# Redesigning a minibinder for a Pseudoalteromonas YecA family protein

A tryptophan closes the target's chain, a large aromatic ring at the tip of an acidic tail. The target is a YecA family protein from Pseudoalteromonas, possibly a single domain of it, and the binder is a helical miniprotein of 76 residues.

Target: MQQLHLTSDEKQALAAWLTSPELVGKAMPFAQLEGYLFALICAPAPLEMDVWVKQVIGEDISVLSEDQLFALMALHNEMSEQVFETGFVLPSYLKTLAGQCIEDQTQGDGQLWCLGFALGAIDYVSDILKSGQLDQQLNESFTLAFNCLSVLAQPEQIASNAKQLSMPDDVYLTNMISLMPDFALGFAELVEMAALQSGLFDQDGWE

Starting binder: MKKYTKEELKKIIEELKENKDEVIEKYFPTKEDRFALIRLLFRLGKYAKIKGDEEGKKIIKELFLILFDYFKKKKK

The predicted pose of the binder on its target:
């Protein structure tokens, strides 16, 4: 019996479509889409489908065929099952970055993933932190988790952050990348705890 | 948008299992109808996950599987 998951060929087709002439320069590349969906799935409140689909493709949802919309939905569902049920595992292009030189680490699919994650998470992370309601330990963990999972989104800040910790740039970045699997695995729970302490988010249920 | 109970969704699942092409083409003949169904299922699925509603999650997953199989078969 087939799961609601895209095959590898279907994921490759989706990736090619996102960089097709109709969408290139408007849509997120596939690695950026993966980071973006992860952030949305972990979010304390749902973002409407029309809104996030438009951010992904750079066009109104109505331009999609049913196949194209369903492909995005299947990818979202597969990742949601990983985050909430089976255990989220980072894409291989992030797991292989540790120990590479900074130039290789700060370019490519890893950077795109971090850009997508930052785009999807920054608003709710900022709102939660601005609440001023988190206890110190949760505030530090939540902030570190966001900084870790978005570390490649602002490669220009790596040197300044490393200096604050009195370590070389490559050691700092290697340490942050090595922490990404654990922070990615726990991020949804951190957001849930942080959102509860913040007092900012309530949700209606099934009607 | 029409609200559905879990019992109504289970009944729809049974009809789709027997005659999914006919049911989809009869009740959701346009692209707009099918997109509205997909939007509804996405919203209900997200709420079921947020609330920890295990029965709701199973119902929505089964409906998505039926639709996924339908759209997959229409692809070459």
């Amino acid at each position: 019996m087939q799961q609601l998951h895209l095959t590898s060929d279907e994921k490759q087709a989706l990736a090619a479509w996102l960089t097709s002439p109709e969408l290139v320069g408007k849509a997120m590349p596939f690695a950026q889409l993966e980071g973006y969906l992860f952030a949305l799935i972990c979010a304390p409140a749902p973002l409407e489908m029309d809104v996030w689909v438009k951010q992904v493709i750079g066009e109104d949802i109505s331009v999609l065929s049913e196949d194209q919309l369903f492909a995005l939905m299947a990818l979202h569902n597969e990742m949601s099952e990983q985050v909430f049920e089976t255990g989220f595992v980072l894409p291989s292009y992030l797991k292989t970055l540790a120990g590479q030189c900074i130039e290789d680490q700060t370019q490519g699919d890893g950077q795109l993933w971090c850009l997508g994650f930052a785009l999807g998470a920054i608003d709710y992370v900022s709102d939660i932190l601005k609440s001023g309601q988190l206890d110190q330990q949760l505030n530090e963990s939540f902030t570190l988790a966001f900084n870790c999972l978005s570390v490649l989104a602002q490669p220009e800040q790596i040197a300044s952050n490393a200096k604050q910790l009195s370590m070389p740039d490559d050691v700092y970045l290697t340490n942050m990348i090595s922490l990404m699997p654990d922070f990615a695995l726990g991020f949804a729970e951190l957001v849930e705890m942080a959102a509860l302490q913040s007092g900012l988010f309530d949700q209606d249920g099934w009607e | 948008m029409k609200k559905y109970t879990k019992e109504e969704l289970k009944k729809i699942i049974e009809e789709l299992k027997e005659n999914k092409d006919e049911v989809i083409e009869k009740y959701f003949p346009t692209k707009e109808d099918r997109f509205a169904l997909i939007r509804l299922l996405f919203r209900l699925g997200k709420y079921a996950k947020i609330k920890g509603d295990e029965e709701g999650k199973k119902i929505i997953k089964e409906l998505f599987l039926i639709l996924f199989d339908y759209f997959k078969k229409k692809k070459k």

All structures and binding effects here come from calculation, not experiment. Each mutant is compared with the template, the best design so far. Edits are always in the binder, and the first template has no reliably modelled position on the target.

## K3H and F68T

K3H with F68T is predicted to be helpful, and the mutant becomes the template. The binder now settles into a defined pose, with its Thr68 on helix 4 against target Phe70, while its His3, in the opening loop, makes no lasting contact. Without an earlier pose to compare, the contacts cannot explain the gain.

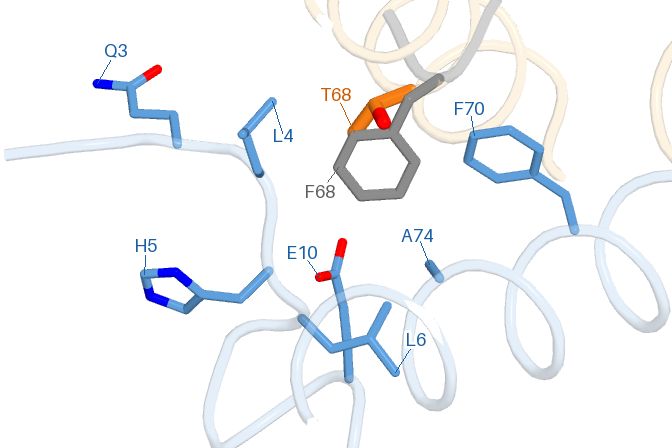
F68T near target Leu4, Phe70 and Ala74, with the old side chain gray, the new one orange and target residues blue. These views use one predicted model apiece and draw its polar contacts as dashes; a bond that most other predictions lack is treated as absent in the text.

## F64Y and F71K

The F64Y, F71K mutant ranks far lower and has no dependable pose. In the template, both helix 4 rings touch target Phe70, and the binder's Phe64 also meets target Leu4, Met73 and Ala74. A hydroxyl or a charge may be costly on this largely nonpolar surface.

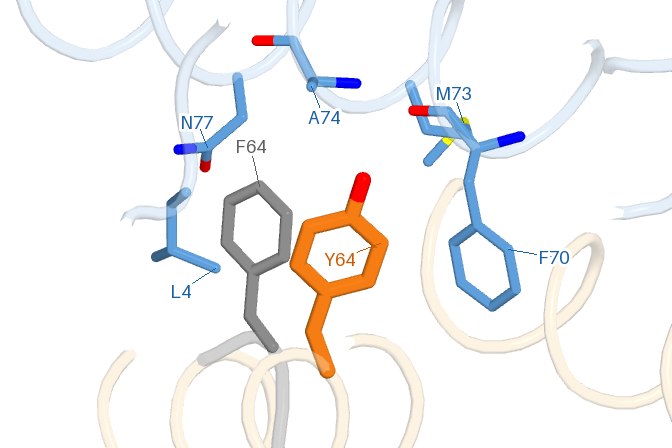
F64Y beside target Leu4, Phe70 and Met73.

## F35Y and R43F

Together, F35Y and R43F are predicted to destabilize the complex severely, leaving the pose uncertain. On helix 3, the binder's Phe35 lies among target Ile61, Leu64 and Leu69, and its Arg43 forms a salt bridge with target Glu48. Burying a hydroxyl or removing that charge pair could each be responsible.

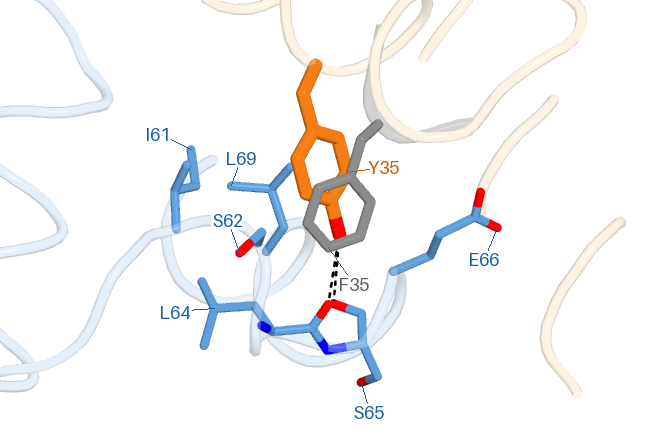
F35Y with target Ile61, Leu64 and Leu69.

## F35W, I38L and F42N

Combining F35W, I38L and F42N is predicted to boost binding, and all three are carried forward. The binder's Trp35 keeps the patch around target Ile61, Leu64 and Leu69, while its Leu38 reaches only target Met49 and Leu69, a narrower footprint than isoleucine had.

At position 42, phenylalanine rested against target Met49, Trp52, Met73 and His76. Asparagine stays by Met49 but hydrogen-bonds to Trp52 and the target's Leu47 backbone, so a small amide may suit these polar partners better. The binder's helix 1 also gains contact with target Trp206. No single edit can take the credit.

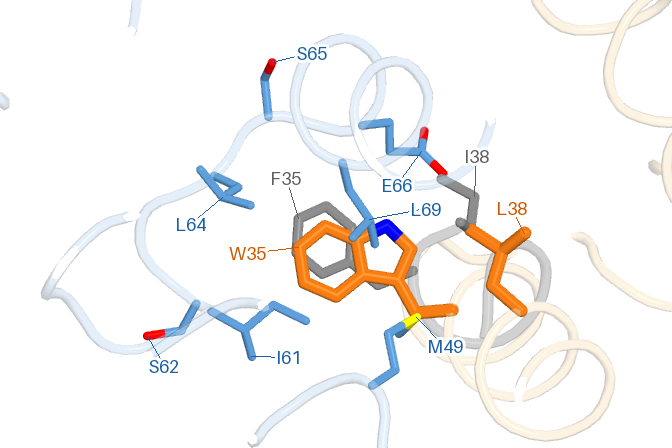
F35W and I38L near target Met49, Ile61, Leu64 and Leu69.

## L40F and T68F

With L40F and T68F, the binder is predicted to bind more tightly, giving a new template. Its Leu40 had no stable partner, whereas Phe40 reaches target Trp206. The restored Phe68 adds target Ala74 to the Leu4 and Phe70 that threonine touched. Both rings plausibly bury more nonpolar surface, a reminder that threonine's earlier success in a pair never proved its own worth.

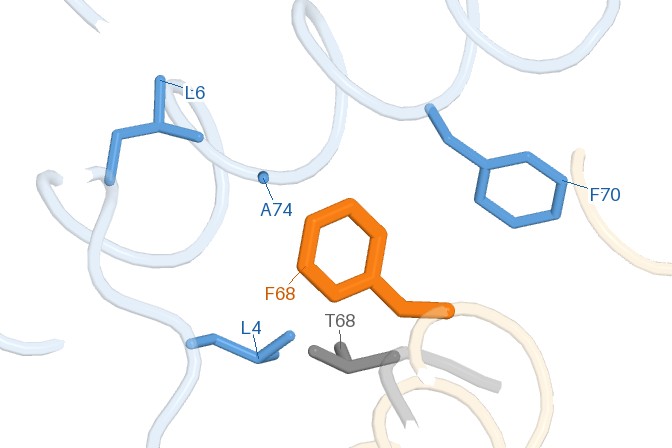
T68F among target Leu4, Leu6, Phe70 and Ala74.

## L38R and K46E

L38R plus K46E is predicted to be very harmful, and no clear pose emerges. The binder's Leu38 sits against target Met49, Leu69 and Phe70, unpromising company for a charge. Its Lys46 hydrogen-bonds to the backbone of target Leu40, Ile41 and Ala43, where a helix ends. The exposed carbonyls there should welcome an ammonium group and repel a carboxylate.

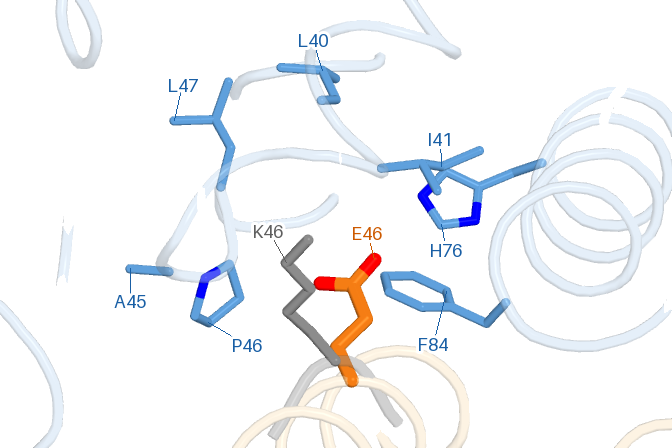
K46E, overlaid on the template's pose, near target Leu40, Ile41 and Pro46.

## Y47L and D69L

The mutant carrying Y47L and D69L ranks much lower and cannot be placed reliably. The binder's Tyr47 spans target Pro46 and the tail residues Asp204 and Gly205, a reach leucine may lack. Its Asp69 has no regular target partner, so any effect there is probably indirect.

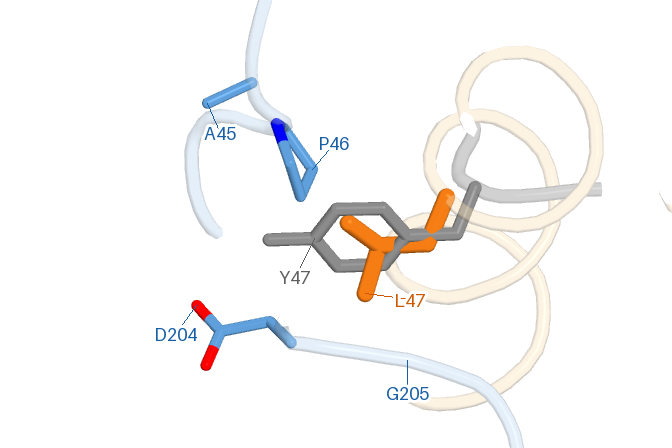
Y47L beside target Pro46, Asp204 and Gly205.

## Y47L and F64I

Pairing Y47L with F64I is predicted to diminish binding sharply, again without a settled pose. Branched isoleucine may fit poorly where the binder's Phe64 meets target Leu4, Phe70 and Met73. Still, the edit shared with the previous mutant makes loss of the binder's Tyr47 the simpler explanation.

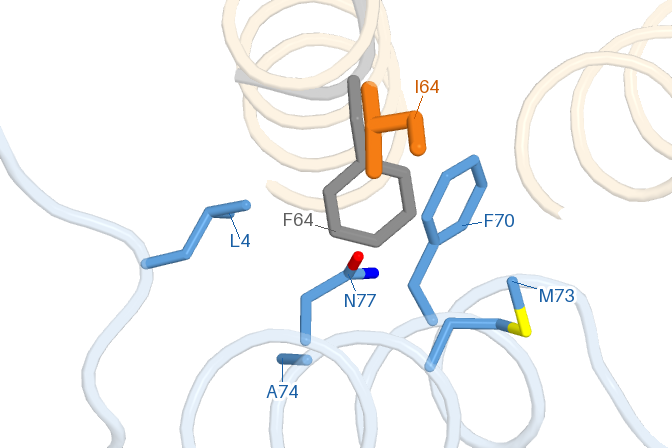
F64I, superimposed on the template's pose, with target Leu4, Phe70 and Met73.

## K46M and F71M

K46M with F71M is predicted to bind more weakly. The binder's Met71 keeps phenylalanine's partners, target Glu66 and Phe70. Its Met46 touches target Ile41, Pro46, His76 and Phe84 but cannot make lysine's backbone hydrogen bonds, and the salt bridge from binder Lys61 to target Glu81 also goes. The new nonpolar contacts apparently fail to repay these losses.

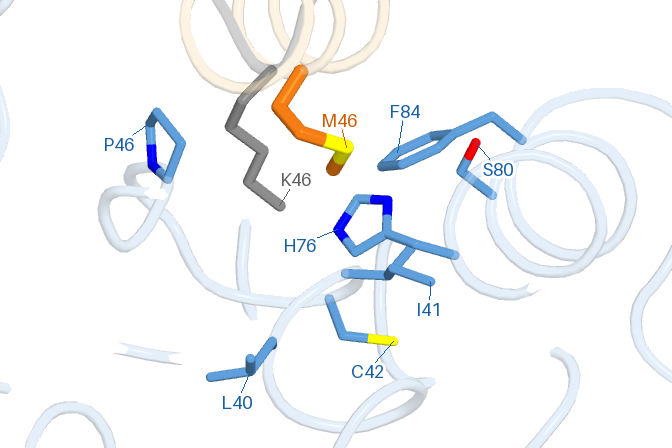
K46M near target Ile41, Pro46, His76 and Phe84.

## H3K, N42H and K76Q

The combination of H3K, N42H and K76Q ranks far lower. The binder's His42 still hydrogen-bonds to target Trp52 and adds contact with Met73 and His76, but loses asparagine's bond to the target's Leu47 backbone, which may matter more. Binder position 3 gives up a glancing contact with target Trp206, and position 76 has no steady partner either way.

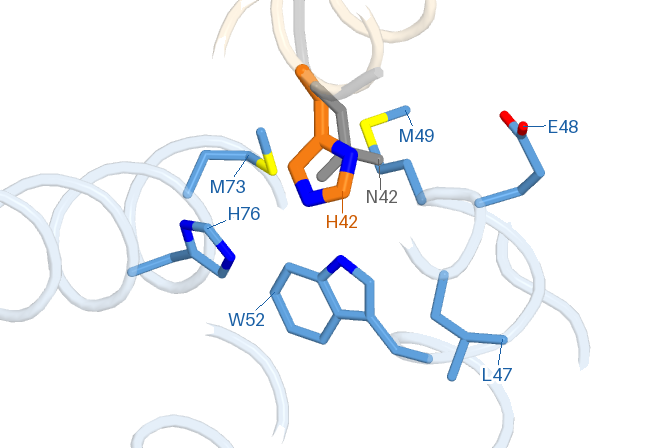
N42H with target Leu47, Met49 and Trp52.

## R34K, K46F and I60A

R34K, K46F and I60A are together predicted to destabilize the complex greatly. The binder's Lys34 only grazes target Glu66, where arginine formed a salt bridge. Its Phe46 lies along the target loop from Ala43 to Pro46 without hydrogen bonds, and its Ala60 falls short of target Trp206, which isoleucine touched. Any of these losses could contribute.

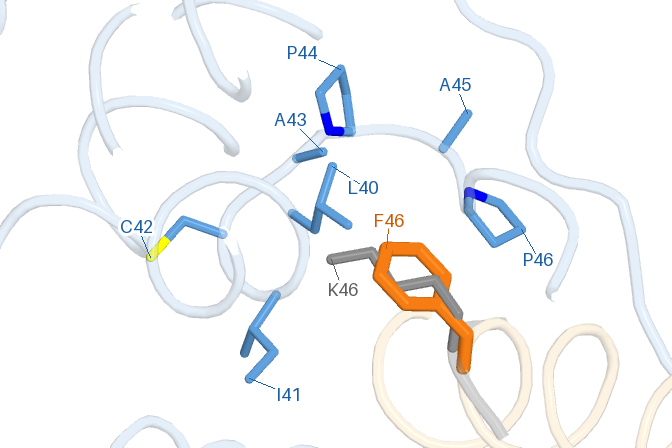
K46F along target Ala43, Pro44, Ala45 and Pro46.

## K31H, R43Q and D53Y

Introducing K31H, R43Q and D53Y is predicted to be strongly harmful, and the pose becomes indeterminate. In the template, binder Lys31 hydrogen-bonds to the target's Leu64 backbone, binder Arg43 pairs with target Glu48, and binder Asp53 merely brushes target Trp206. Removing two positive charges from a face that meets an acidic surface is a likely cause.

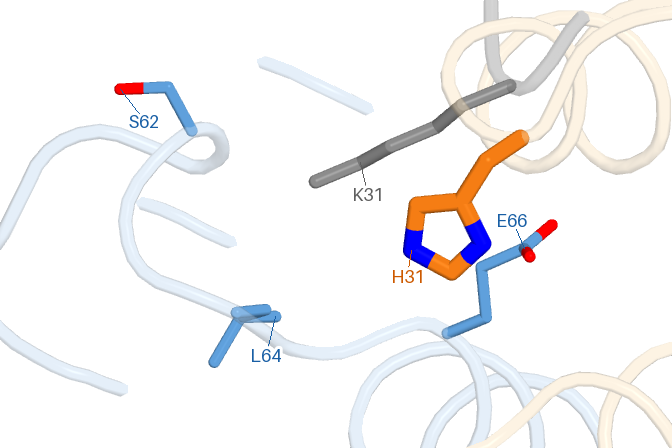
K31H, laid over the template's pose, near target Ser62, Leu64 and Glu66.

## F40L and Y47H

F40L with Y47H is predicted to bind much more weakly. The binder's Leu40 loses target Trp206. Its His47 stays by target Pro46 and Gly205 and even hydrogen-bonds to the Asp204 backbone, but neighboring contacts slip, including binder Arg43 against target Pro46. The large rings may hold the target's tail and loop together, although their separate contributions are unknown.

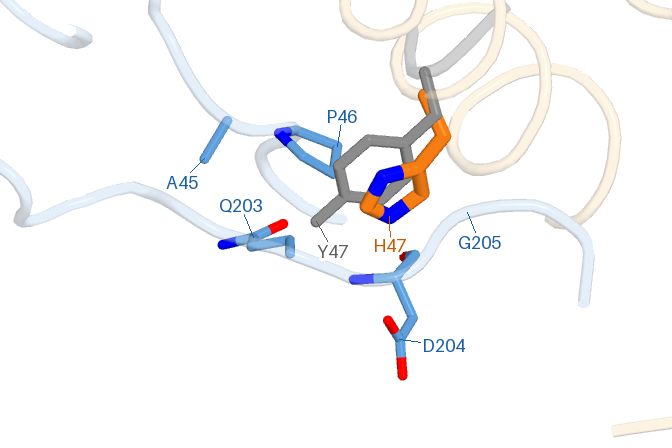
Y47H beside target Pro46, Gln203, Asp204 and Gly205.

## F64M and K72R

The F64M, K72R mutant is predicted to stabilize the complex and takes over as template. The binder's Met64 keeps target Leu4 and Met73 but gives up Phe70, Ala74 and Asn77. Its Arg72 retains lysine's salt bridge with target Glu10 and adds a hydrogen bond to the target's His5 backbone, as a broad guanidinium group can.

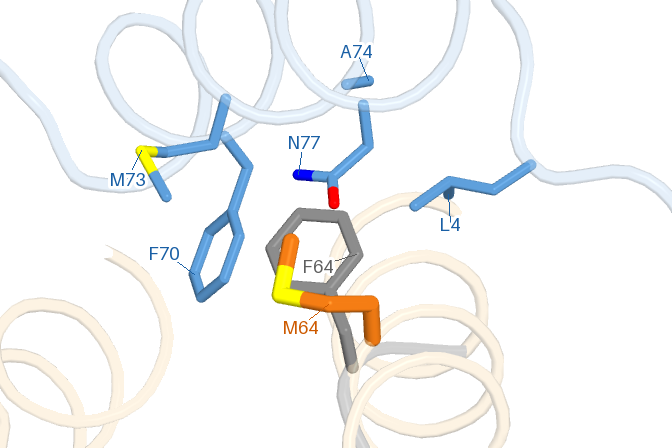
F64M among target Leu4, Phe70, Met73 and Asn77.

## K49H and M64F

K49H and M64F are predicted to be harmless but no real gain, so the template stays. The binder's His49 touches target Phe84 as lysine did, and its Phe64 adds target Asn77 to Leu4 and Met73. Since phenylalanine returns without evident cost, Arg72 looks the likelier source of the previous gain.

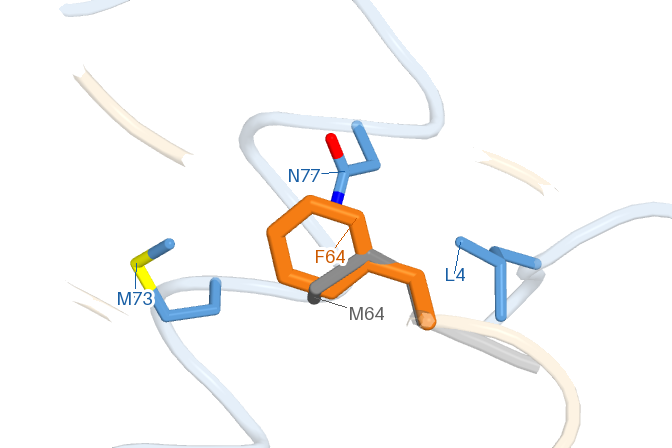
M64F with target Leu4, Met73 and Asn77.

## F40M and I60M

The pair F40M and I60M ranks lower. The binder's Met60 still reaches target Trp206, but its Met40 does not, and its His3 loses that contact too. As with leucine, position 40 seems to need the ring to engage the indole.

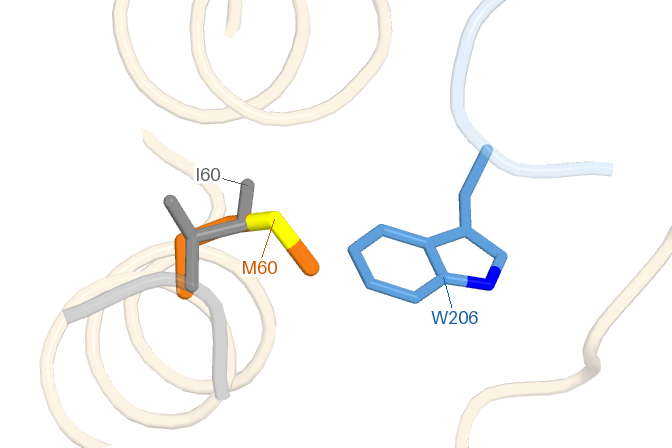
I60M next to target Trp206.

## M64F and F71Y

M64F with F71Y ranks about level and is not carried forward. The binder's Phe64 now touches target Phe70, Met73 and Asn77 while losing Leu4. Its Tyr71 keeps the old contacts and hydrogen-bonds to target Glu66, a bond that may simply replace one with water.

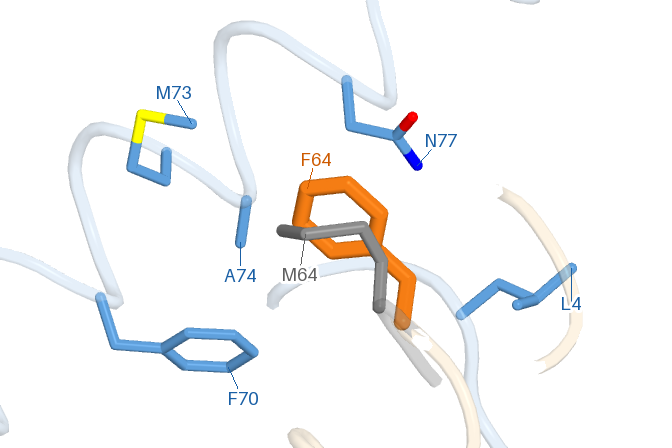
M64F near target Leu4, Phe70, Met73 and Asn77.

## The resulting design

The best design is the F64M, K72R template, which also carries K3H, F35W, I38L, L40F and F42N. It ranks far higher than the start, and its interface is modelled with confidence.

Final binder: MKHYTKEELKKIIEELKENKDEVIEKYFPTKEDRWALLRFLNRLGKYAKIKGDEEGKKIIKELMLILFDYFRKKKK

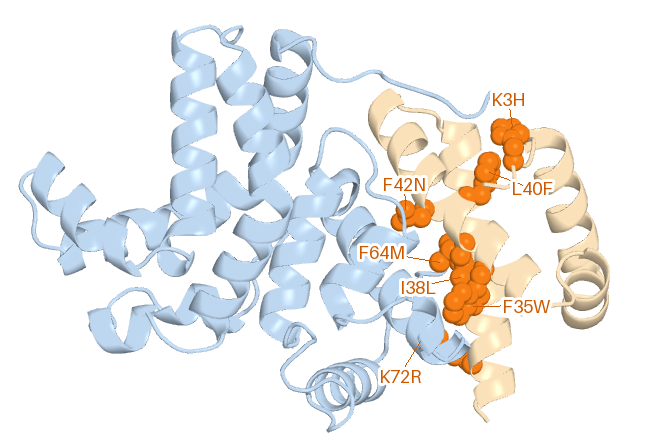
The whole final complex, with the target pale blue, the binder pale orange and side chains that differ from the start as orange spheres.

## What this target wants

The predictions favor nonpolar side chains along binder helices 3 and 4: Trp35 and Leu38 near target Leu69, and Phe68 with methionine or phenylalanine at 64 near target Leu4. Binder position 71 appears to accept phenylalanine or tyrosine against target Phe70. At the target's tail, they favor binder Phe40 and Ile60 against Trp206, with binder Tyr47 linking Gly205 to Pro46.

The favored polar residues often engage the target's backbone: binder Asn42 at Leu47, Lys46 at Ile41 and Ala43, and Arg72 at His5. Binder arginines 34, 43 and 72 pair with target Glu66, Glu48 and Glu10, respectively.

Because edits came in groups, these preferences remain inferences. The predictions argue against charging the nonpolar patches, removing those salt bridges, giving up the rings at binder positions 40 and 47, or trading the hydrogen bonds of binder Asn42 and Lys46 for bulk.